# Antibody replacements against a Piscibacillus acyl-CoA thioesterase

The target, acyl-CoA thioesterase from Piscibacillus: MSAEINTIQQDFEKSPFWRFVGLEVHEASKGNVKLKLPIKNDFMNVRETVHGGVLVSIVDTTMGFTCKSLGFDEVITLQLNTNFVKSVSEGTLYSEGKIISRTRSTAIVEGQIFDEQGELLVHCNGTFKLIKKENI

The starting antibody Fv, with heavy (HC) and light (LC) chains each numbered sequentially: VH: QVQLVQSGAEVKKPGSSVKVSCKASGGSLSRRIVSWVRQAPGQGLEWMGSIIMVIGHTNYAQKFQGRVTITADESTSTAYMELSSLRSEDTAVYYCARDFIFRFDHWGQGTLVTVSS VL: DIQMTQSPSSVSASVGDRVTITCRASQGIGTSVNWYQQKPGKAPKLLIYAADNLESGVPSRFSGSGSGTDFTLTISSLQPEDFATYYCQQNSGDVTFGQGTKVEIK

Structure prediction before any mutation:
């Protein structure tokens, strides 16, 4: 893992949300981030499956990290379009973010979440605002 | 166990198209990603593209953009790869492979496509 | 595309030998590397995923290491069934494979 990616990972790992959910970096490189998450009982909705909002939060975080891995200082979610294809209640989740396209200030990103059996739970497309400060 | 069974070998003329099928038995491909990988005689492996079976979302390698079409029939757990405008250098064994958390854990037996006049 | 360069292109070895195959990525890819074995006329078989994780059912004489750009597959004591071609594969970008390393009996 490059020094730049390692710094970005440390910043994410310090955030209260990252620590609250218990996210872990599976693999991270420029333009590609893979996270994993052991499911906690606290994620359950009244039907005892992981709340869709939790799944969206995980894939959003994965895609945002993917954008920052390109060398941007701040990344802001503008839009998410999410397909929920399977519910889940236990095990470890695996998520991946990949850059589809970008301009100077925006990116279109694909995000996905899989269960331990390799079945897709979520497919997401997102639009992100990219902010870069001058590096002196 | 899950097995990926591909359609049989084909002989094609330059300029034509070929469509190879890949069907799961002993399991479903519905919520899986399936990739297509080819191998020319005596050469290495070359990824062509992938499909998320349940929603039909595809990604194609740049080399094959415009010539490859990957589709799915979810009702039969079957993926298809169609390669158009065939040339002699498209002679290869074509494999389907199932993605399992960032790796290809199951492969079809391969389909030889021979392109000759 | 991320290029994967394997070496050597072939190796001639005897049963019991230690065999080392290397793979270099054209950019940093973390541990996003898998290794496959392919025997003549057969589909590839997954051996190692995420650089150093042994796939279920694969003998422990196979191991992987590396991160960033340089990766290694090692067979600690070559067995008769290990004569095959080996490929590295990255999944950090669109999938690409190394050109292969043929392991032959001496």
């Amino acid at each position: 893992m490059s020094a730049e990616i390692n710094t970005i990972q440390q910043d994410f790992e310090k955030s209260p949300f990252w620590r609250f959910v218990g996210l872990e970096v599976h693999e991270a490189s420029k333009g590609n981030v893979k996270l994993k998450l052991p499911i906690k009982n606290d994620f359950m909705n009244v039907r005892e499956t992981v709340h869709g909002g939790v799944l969206v939060s995980i894939v959003d975080t994965t895609m945002g990290f993917t954008c920052k891995s390109l060398g941007f200082d701040e990344v802001i979610t503008l839009q998410l379009n999410t397909n929920f294809v399977k519910s889940v209640s236990e095990g470890t989740l695996y998520s991946e973010g990949k850059i589809i396209s970008r301009t100077r200030s925006t990116a279109i990103v694909e995000g996905q979440i899989f269960d331990e059996q390799g079945e897709l739970l979520v497919h997401c497309n997102g639009t992100f605002k990219l902010i870069k400060k001058e590096n002196i | 166990q899950v097995q990926l069974v591909q359609s049989g070998a084909e002989v094609k003329k330059p300029g034509s198209s070929v469509k190879v099928s890949c069907k799961a038995s002993g399991g479903s491909l519905s919520r899986r990603i399936v990739s297509w990988v080819r191998q020319a005689p005596g050469q290495g492996l070359e990824w062509m593209g992938s499909i998320i079976m349940v929603i039909g979302h595809t990604n194609y390698a740049q080399k094959f953009q415009g010539r490859v079409t990957i589709t799915a029939d979810e009702s039969t757990s079957t993926a298809y790869m169609e390669l158009s405008s065939l040339r002699s250098e498209d002679t290869a064994v074509y494999y389907c492979a199932r993605d399992f958390i960032f790796r290809f854990d199951h492969w079809g037996q391969g389909t030889l496509v021979t392109v000759s006049s | 595309d991320i290029q994967m360069t394997q070496s050597p292109s072939s190796v001639s070895a005897s049963v019991g030998d230690r065999v080392t195959i290397t793979c270099r990525a054209s950019q940093g890819i973390g541990t996003s590397v898998n290794w496959y074995q392919q025997k003549p006329g057969k589909a590839p078989k997954l051996l190692i995923y995420a650089a150093d994780n042994l796939e279920s059912g694969v003998p422990s004489r196979f191991s992987g290491s590396g991160s960033g750009t340089d990766f290694t597959l090692t067979i600690s004591s070559l067995q008769p069934e290990d004569f095959a071609t080996y490929y590295c594969q990255q999944n950090s970008g669109d999938v690409t494979f190394g050109q292969g390393t043929k392991v032959e009996i001496k």

Every outcome below was judged from the interface of a predicted structure, so neither structures nor binding were measured.

## HC Phe102Trp

HC Phe102Trp was predicted to strengthen binding. In CDR-H3, the phenylalanine had rested against the target's His26, Lys34, Tyr94, Glu96 and Phe114. Tryptophan kept all but Phe114 and added a hydrogen bond to Glu96. Its indole offers an NH donor along with an aromatic face, which probably suited this partly polar patch. Nearby, hydrogen bonding to target Glu27 passed from LC Ser32 to LC Thr31. This variant became the current lead.

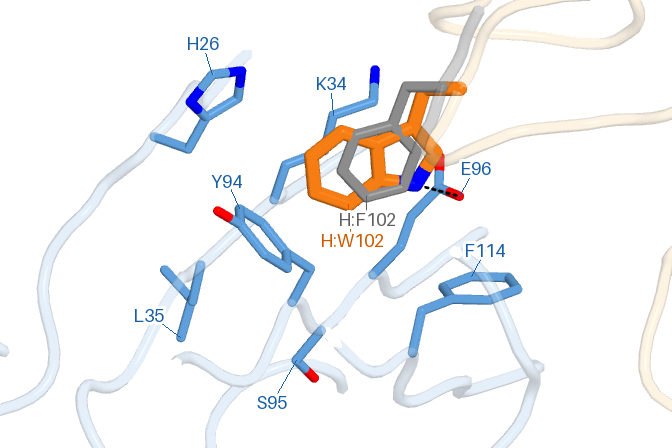
HC Phe102Trp, with the old side chain in gray, the new one in orange, and target residues including His26, Lys34, Tyr94 and Glu96 in blue. The close-ups each come from a single predicted structure, whose polar contacts are dashed; the text follows the consensus of the predictions, so the two can differ.

## LC Thr31Ile

With LC Thr31Ile, predicted binding was essentially unchanged. This CDR-L1 residue kept its backbone hydrogen bond to target Glu27, while its side chain traded a hydrogen bond for packing. LC Ser32 and LC Ser92 gained bonds to target Asn32, but bonds to target Ser29 and Lys98 disappeared. Gains and losses may have cancelled, and the replacement was not kept.

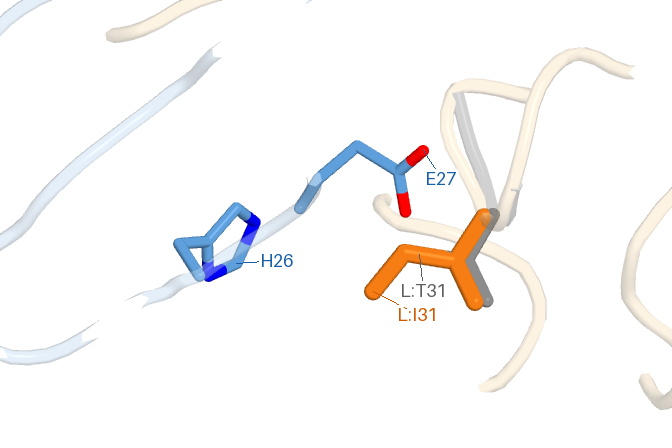
LC Thr31Ile beside target His26 and Glu27.

## LC Gly28Ser

The modelled interface neither improved nor deteriorated with LC Gly28Ser. Glycine and serine alike only grazed target Ser29, so the new hydroxyl in CDR-L1 apparently had little to work with. The current lead stood.

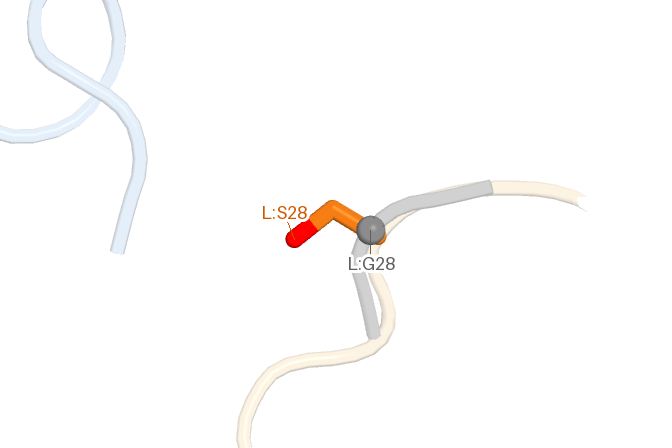
LC Gly28Ser, with no target residue near enough to be drawn.

## HC His57Asp / LC Gly30Arg / LC Ser32Asn

HC His57Asp / LC Gly30Arg / LC Ser32Asn was expected to reduce affinity sharply and was discarded. The CDR-H2 histidine had hydrogen-bonded to target Glu110 and leaned on His123. Aspartate bonded to His123 but put a negative charge beside Glu110, a plausible source of repulsion.

In CDR-L1, arginine reached target Met1, Gln9 and Glu27, where glycine had made little contact, and asparagine preserved serine's bond to target Lys34. Elsewhere, bonds to target Gly118 and Lys98 were lost. The blame could not be assigned to any one replacement.

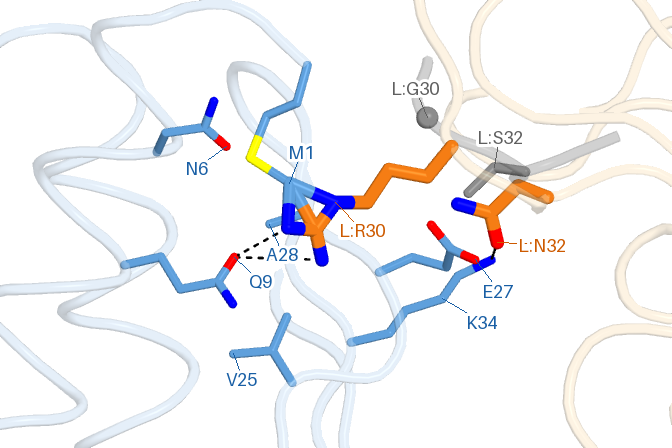
LC Gly30Arg / LC Ser32Asn near target Met1, Gln9, Glu27 and Lys34.

## HC His57Thr

The HC His57Thr variant was about as likely to bind as the current lead, by the model, and was not adopted. Threonine scarcely reached target Glu110 and His123, so histidine's hydrogen bond and packing seemed dispensable. This suggested that the previous variant had suffered from aspartate's charge or the light-chain changes more than from losing histidine.

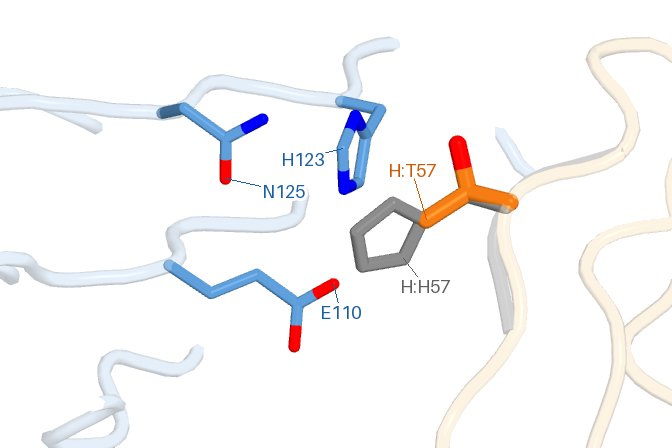
HC His57Thr with target Glu110, His123 and Asn125.

## HC Ile52Leu / HC Asn59Val / LC Thr31Ser

The modelled interface deteriorated greatly with HC Ile52Leu / HC Asn59Val / LC Thr31Ser, leaving the current lead in place. In CDR-H2, leucine retained isoleucine's contacts with target Leu120 and His123, while valine gave up only a faint touch on Glu110. LC Ser31 kept the backbone bond to target Glu27 without the side-chain bond, and LC Gly93 lost its bond to target Lys98. These modest changes did not readily explain so large a decline.

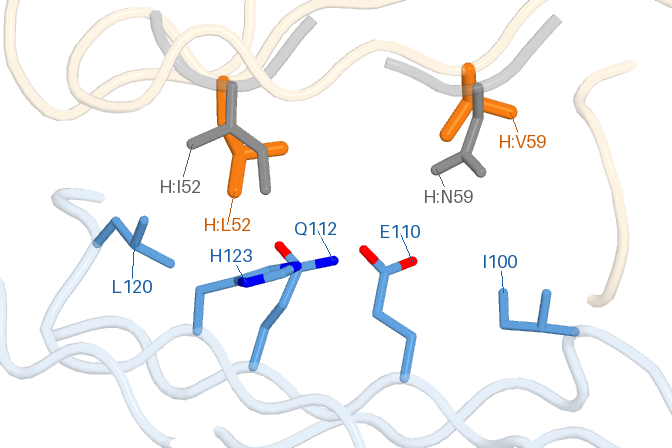
HC Ile52Leu / HC Asn59Val near target Glu110, Gln112, Leu120 and His123.

## HC Arg31Gly

HC Arg31Gly was predicted to weaken binding markedly. The CDR-H1 arginine had lain against target Val85, Lys86 and Glu119. Glycine preserved the main-chain hydrogen bond with target Leu120 but none of that packing, and HC His57 stopped packing against target His123. The long side chain probably mattered, though glycine may also have loosened the loop. Arginine stayed.

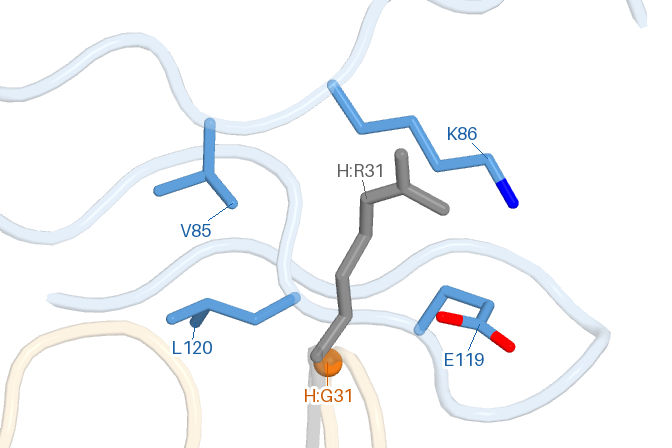
HC Arg31Gly among target Val85, Lys86, Glu119 and Leu120.

## HC Ile52Thr / LC Thr31Ile / LC Ser92Ala

The variant HC Ile52Thr / LC Thr31Ile / LC Ser92Ala was predicted to bind more tightly and became the current lead. HC Thr52 gave up isoleucine's packing against target Leu120 and His123, only brushing Gln112 and Leu120. LC Ile31 again exchanged a side-chain bond to target Glu27 for packing. In CDR-L3, alanine lost serine's bond to target Ser29 and settled against target Asn32.

Meanwhile, LC Ser32 gained hydrogen bonds to target Glu27 and Asn32, perhaps reflecting a better-seated light chain. Because LC Thr31Ile alone had been neutral, the gain presumably needed at least one of its companions.

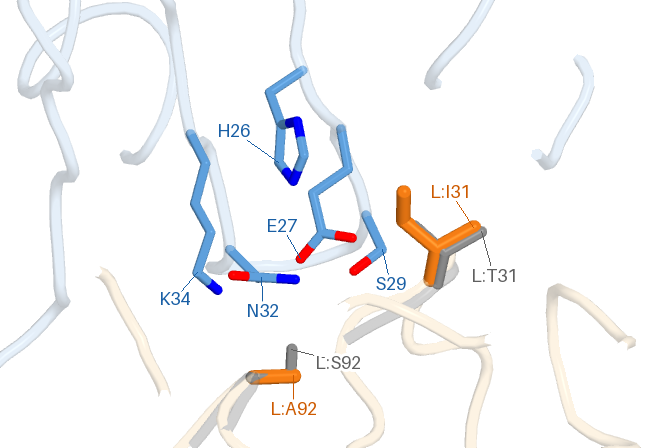
LC Thr31Ile / LC Ser92Ala with target Glu27, Ser29, Asn32 and Lys34.

## HC Ile33Val / HC Ile101Leu / LC Gly30Asp

HC Ile33Val / HC Ile101Leu / LC Gly30Asp made the antibody much less likely to bind, by the model, and was dropped. Valine still touched target Phe114. In CDR-H3, leucine kept target Tyr94 but shifted from Glu116 and Gly118 toward Lys34, Glu96 and Phe114. Aspartate made new contacts with target Met1 and Ala28.

Among unchanged residues, HC Phe100 lost target Gln117 and HC Trp102 lost target His26, while HC Arg31 lost its bond to target Val85 and approached the positively charged Lys86. A disturbed heavy-chain fit may have outweighed the added contacts.

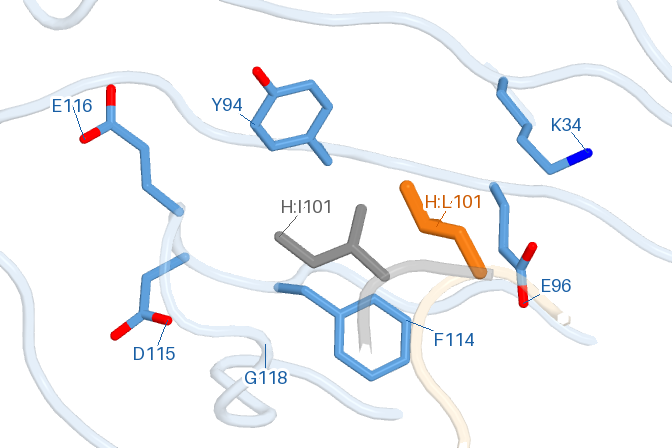
HC Ile101Leu among target Lys34, Tyr94, Glu96, Phe114, Glu116 and Gly118.

## LC Asn91Tyr

A large reduction in affinity was expected from LC Asn91Tyr. The CDR-L3 asparagine had hydrogen-bonded to target Lys34 through both backbone and side chain. Tyrosine replaced the side-chain bond with packing and bonded to target His26. However, LC Ile31, LC Ser32 and HC Arg31 lost bonds to target Glu27, Lys34 and Val85, respectively, suggesting that the bulky ring disrupted the surrounding fit. Asparagine was retained.

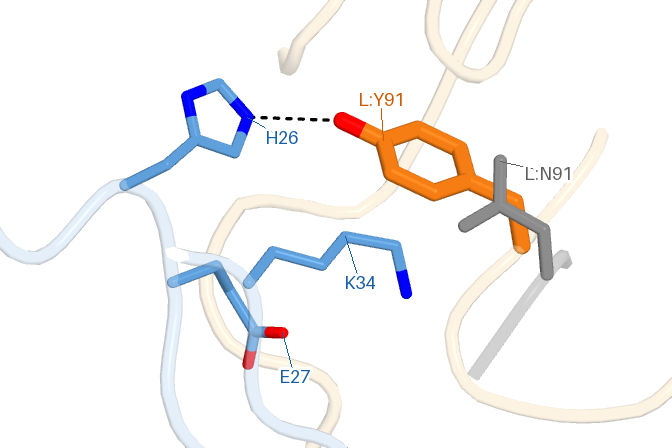
LC Asn91Tyr beside target His26, Glu27 and Lys34.

## HC Arg31Asp

The HC Arg31Asp variant was predicted to bind far more weakly and was rejected. In the current lead, arginine formed a salt bridge with target Glu119, bonded to the backbone of Val85 and lay against Lys86. The variant could not be placed reliably, so its contacts were unknown. Repulsion from Glu119 was plausible, but glycine's earlier result suggested that losing arginine was costly in itself.

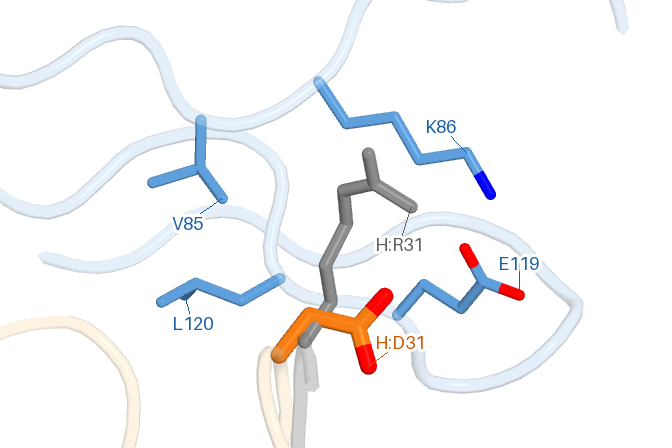
HC Arg31Asp with target Val85, Lys86, Glu119 and Leu120.

## HC Ile55Thr / LC Ile31Tyr / LC Ala92Leu

With HC Ile55Thr / LC Ile31Tyr / LC Ala92Leu, the modelled interface deteriorated severely, and the current lead remained. The original residues had packed against target His123, Glu27 and Asn32, respectively. No trustworthy arrangement emerged for the variant. Crowding by the larger light-chain residues, or lost hydrophobic contact in CDR-H2, could only be conjectured.

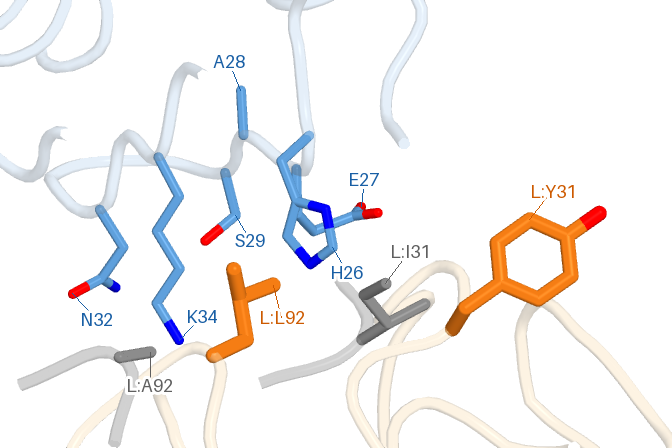
LC Ile31Tyr / LC Ala92Leu near target Glu27, Ser29, Asn32 and Lys34.

## HC Ile33Ser / HC Trp102Asp / LC Ile31Phe

HC Ile33Ser / HC Trp102Asp / LC Ile31Phe was predicted to weaken binding greatly and was set aside. Its position on the target was too uncertain to give contacts. The isoleucines had touched target Phe114 and Glu27, and tryptophan had covered the patch around Tyr94 and Glu96. Substituting a small acid for that ring could have cost packing and added repulsion, but no variant tested this alone.

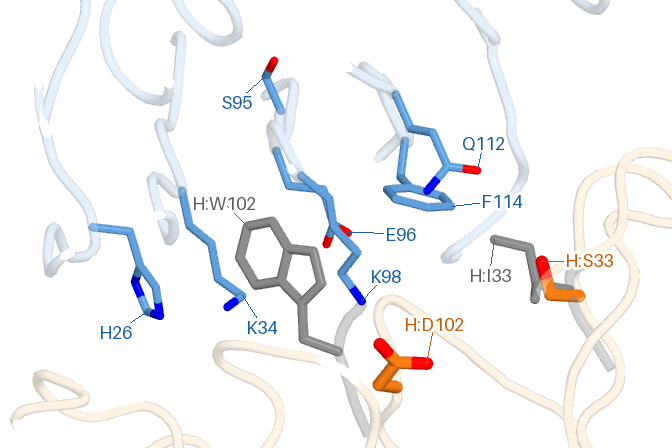
HC Ile33Ser / HC Trp102Asp overlaid on the earlier design's pose, with target His26, Lys34, Glu96 and Phe114.

## HC Phe100Asn / HC Ile101Arg / LC Ala50His

The variant HC Phe100Asn / HC Ile101Arg / LC Ala50His was less likely to bind, by the model, and was not carried forward. Asparagine only skimmed target Gln117 and Gly118, where phenylalanine had packed. Arginine kept isoleucine's contacts with target Tyr94 and Gly118, added Phe114 and bonded to the Glu116 backbone. In CDR-L2, histidine, like alanine, hardly met target His26. Lost aromatic packing may have contributed, as may bonds lost elsewhere to target Val85 and Lys34.

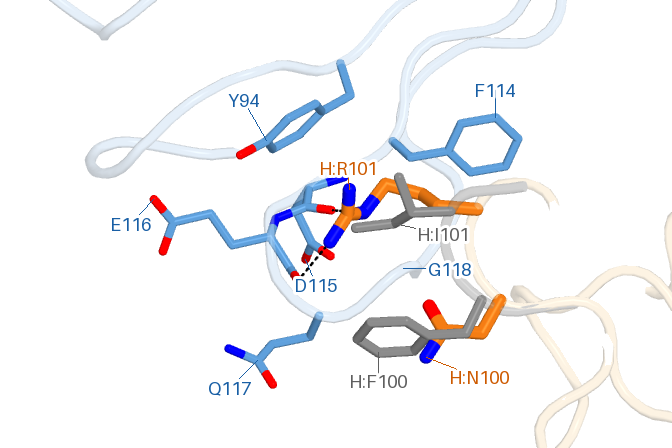
HC Phe100Asn / HC Ile101Arg with target Tyr94, Phe114, Glu116, Gln117 and Gly118.

## LC Asn91Glu

LC Asn91Glu was expected to reduce affinity. Glutamate kept the backbone bond to target Lys34 and turned the side-chain bond into a salt bridge, but LC Ser32 lost its bonds to target Glu27. As with tyrosine, a larger residue seemed to gain a contact at its neighbours' expense. The current lead was unchanged.

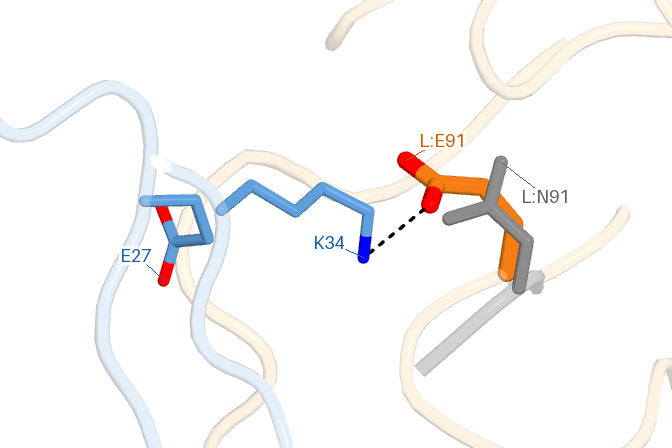
LC Asn91Glu beside target Glu27 and Lys34.

## The resulting design

The best design carried HC Ile52Thr / HC Phe102Trp / LC Thr31Ile / LC Ser92Ala. It was predicted to bind far more tightly than the starting antibody, and its interface was modelled with confidence.

Its sequence: VH: QVQLVQSGAEVKKPGSSVKVSCKASGGSLSRRIVSWVRQAPGQGLEWMGSITMVIGHTNYAQKFQGRVTITADESTSTAYMELSSLRSEDTAVYYCARDFIWRFDHWGQGTLVTVSS VL: DIQMTQSPSSVSASVGDRVTITCRASQGIGISVNWYQQKPGKAPKLLIYAADNLESGVPSRFSGSGSGTDFTLTISSLQPEDFATYYCQQNAGDVTFGQGTKVEIK

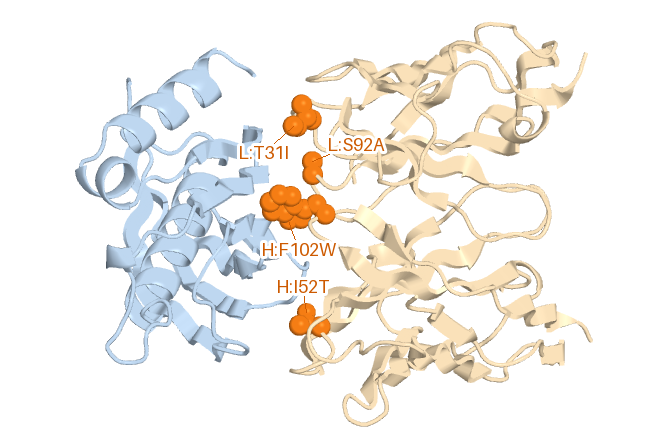
The whole final complex, with the target in pale blue, the antibody in pale orange and the replaced side chains as orange spheres.

## What this target wants from a binder

On the heavy chain, the predictions favored a large aromatic donor, HC Trp102, against target His26, Lys34, Tyr94 and Glu96, and a long positive side chain, HC Arg31, beside target Val85 and Glu119. Hydrophobic HC Ile33, HC Phe100 and HC Ile101 covered the target's Phe114 to Gly118 stretch, although they were changed only in combinations.

On the light chain, the predictions favored compact polar residues, LC Ser32 and LC Asn91, around target Glu27 and Lys34. LC Ile31 and LC Ala92 added nonpolar packing, in a combination that also included HC Thr52. LC Gly28 tolerated serine, much as HC His57 tolerated threonine.

The predictions disfavored removing HC Arg31 or enlarging LC Asn91. Less certainly, they argued against acids near target Glu96 or Glu110 and aromatic rings in place of LC Ile31. A new contact, even a salt bridge, did not guarantee a predicted gain when neighbouring hydrogen bonds were lost.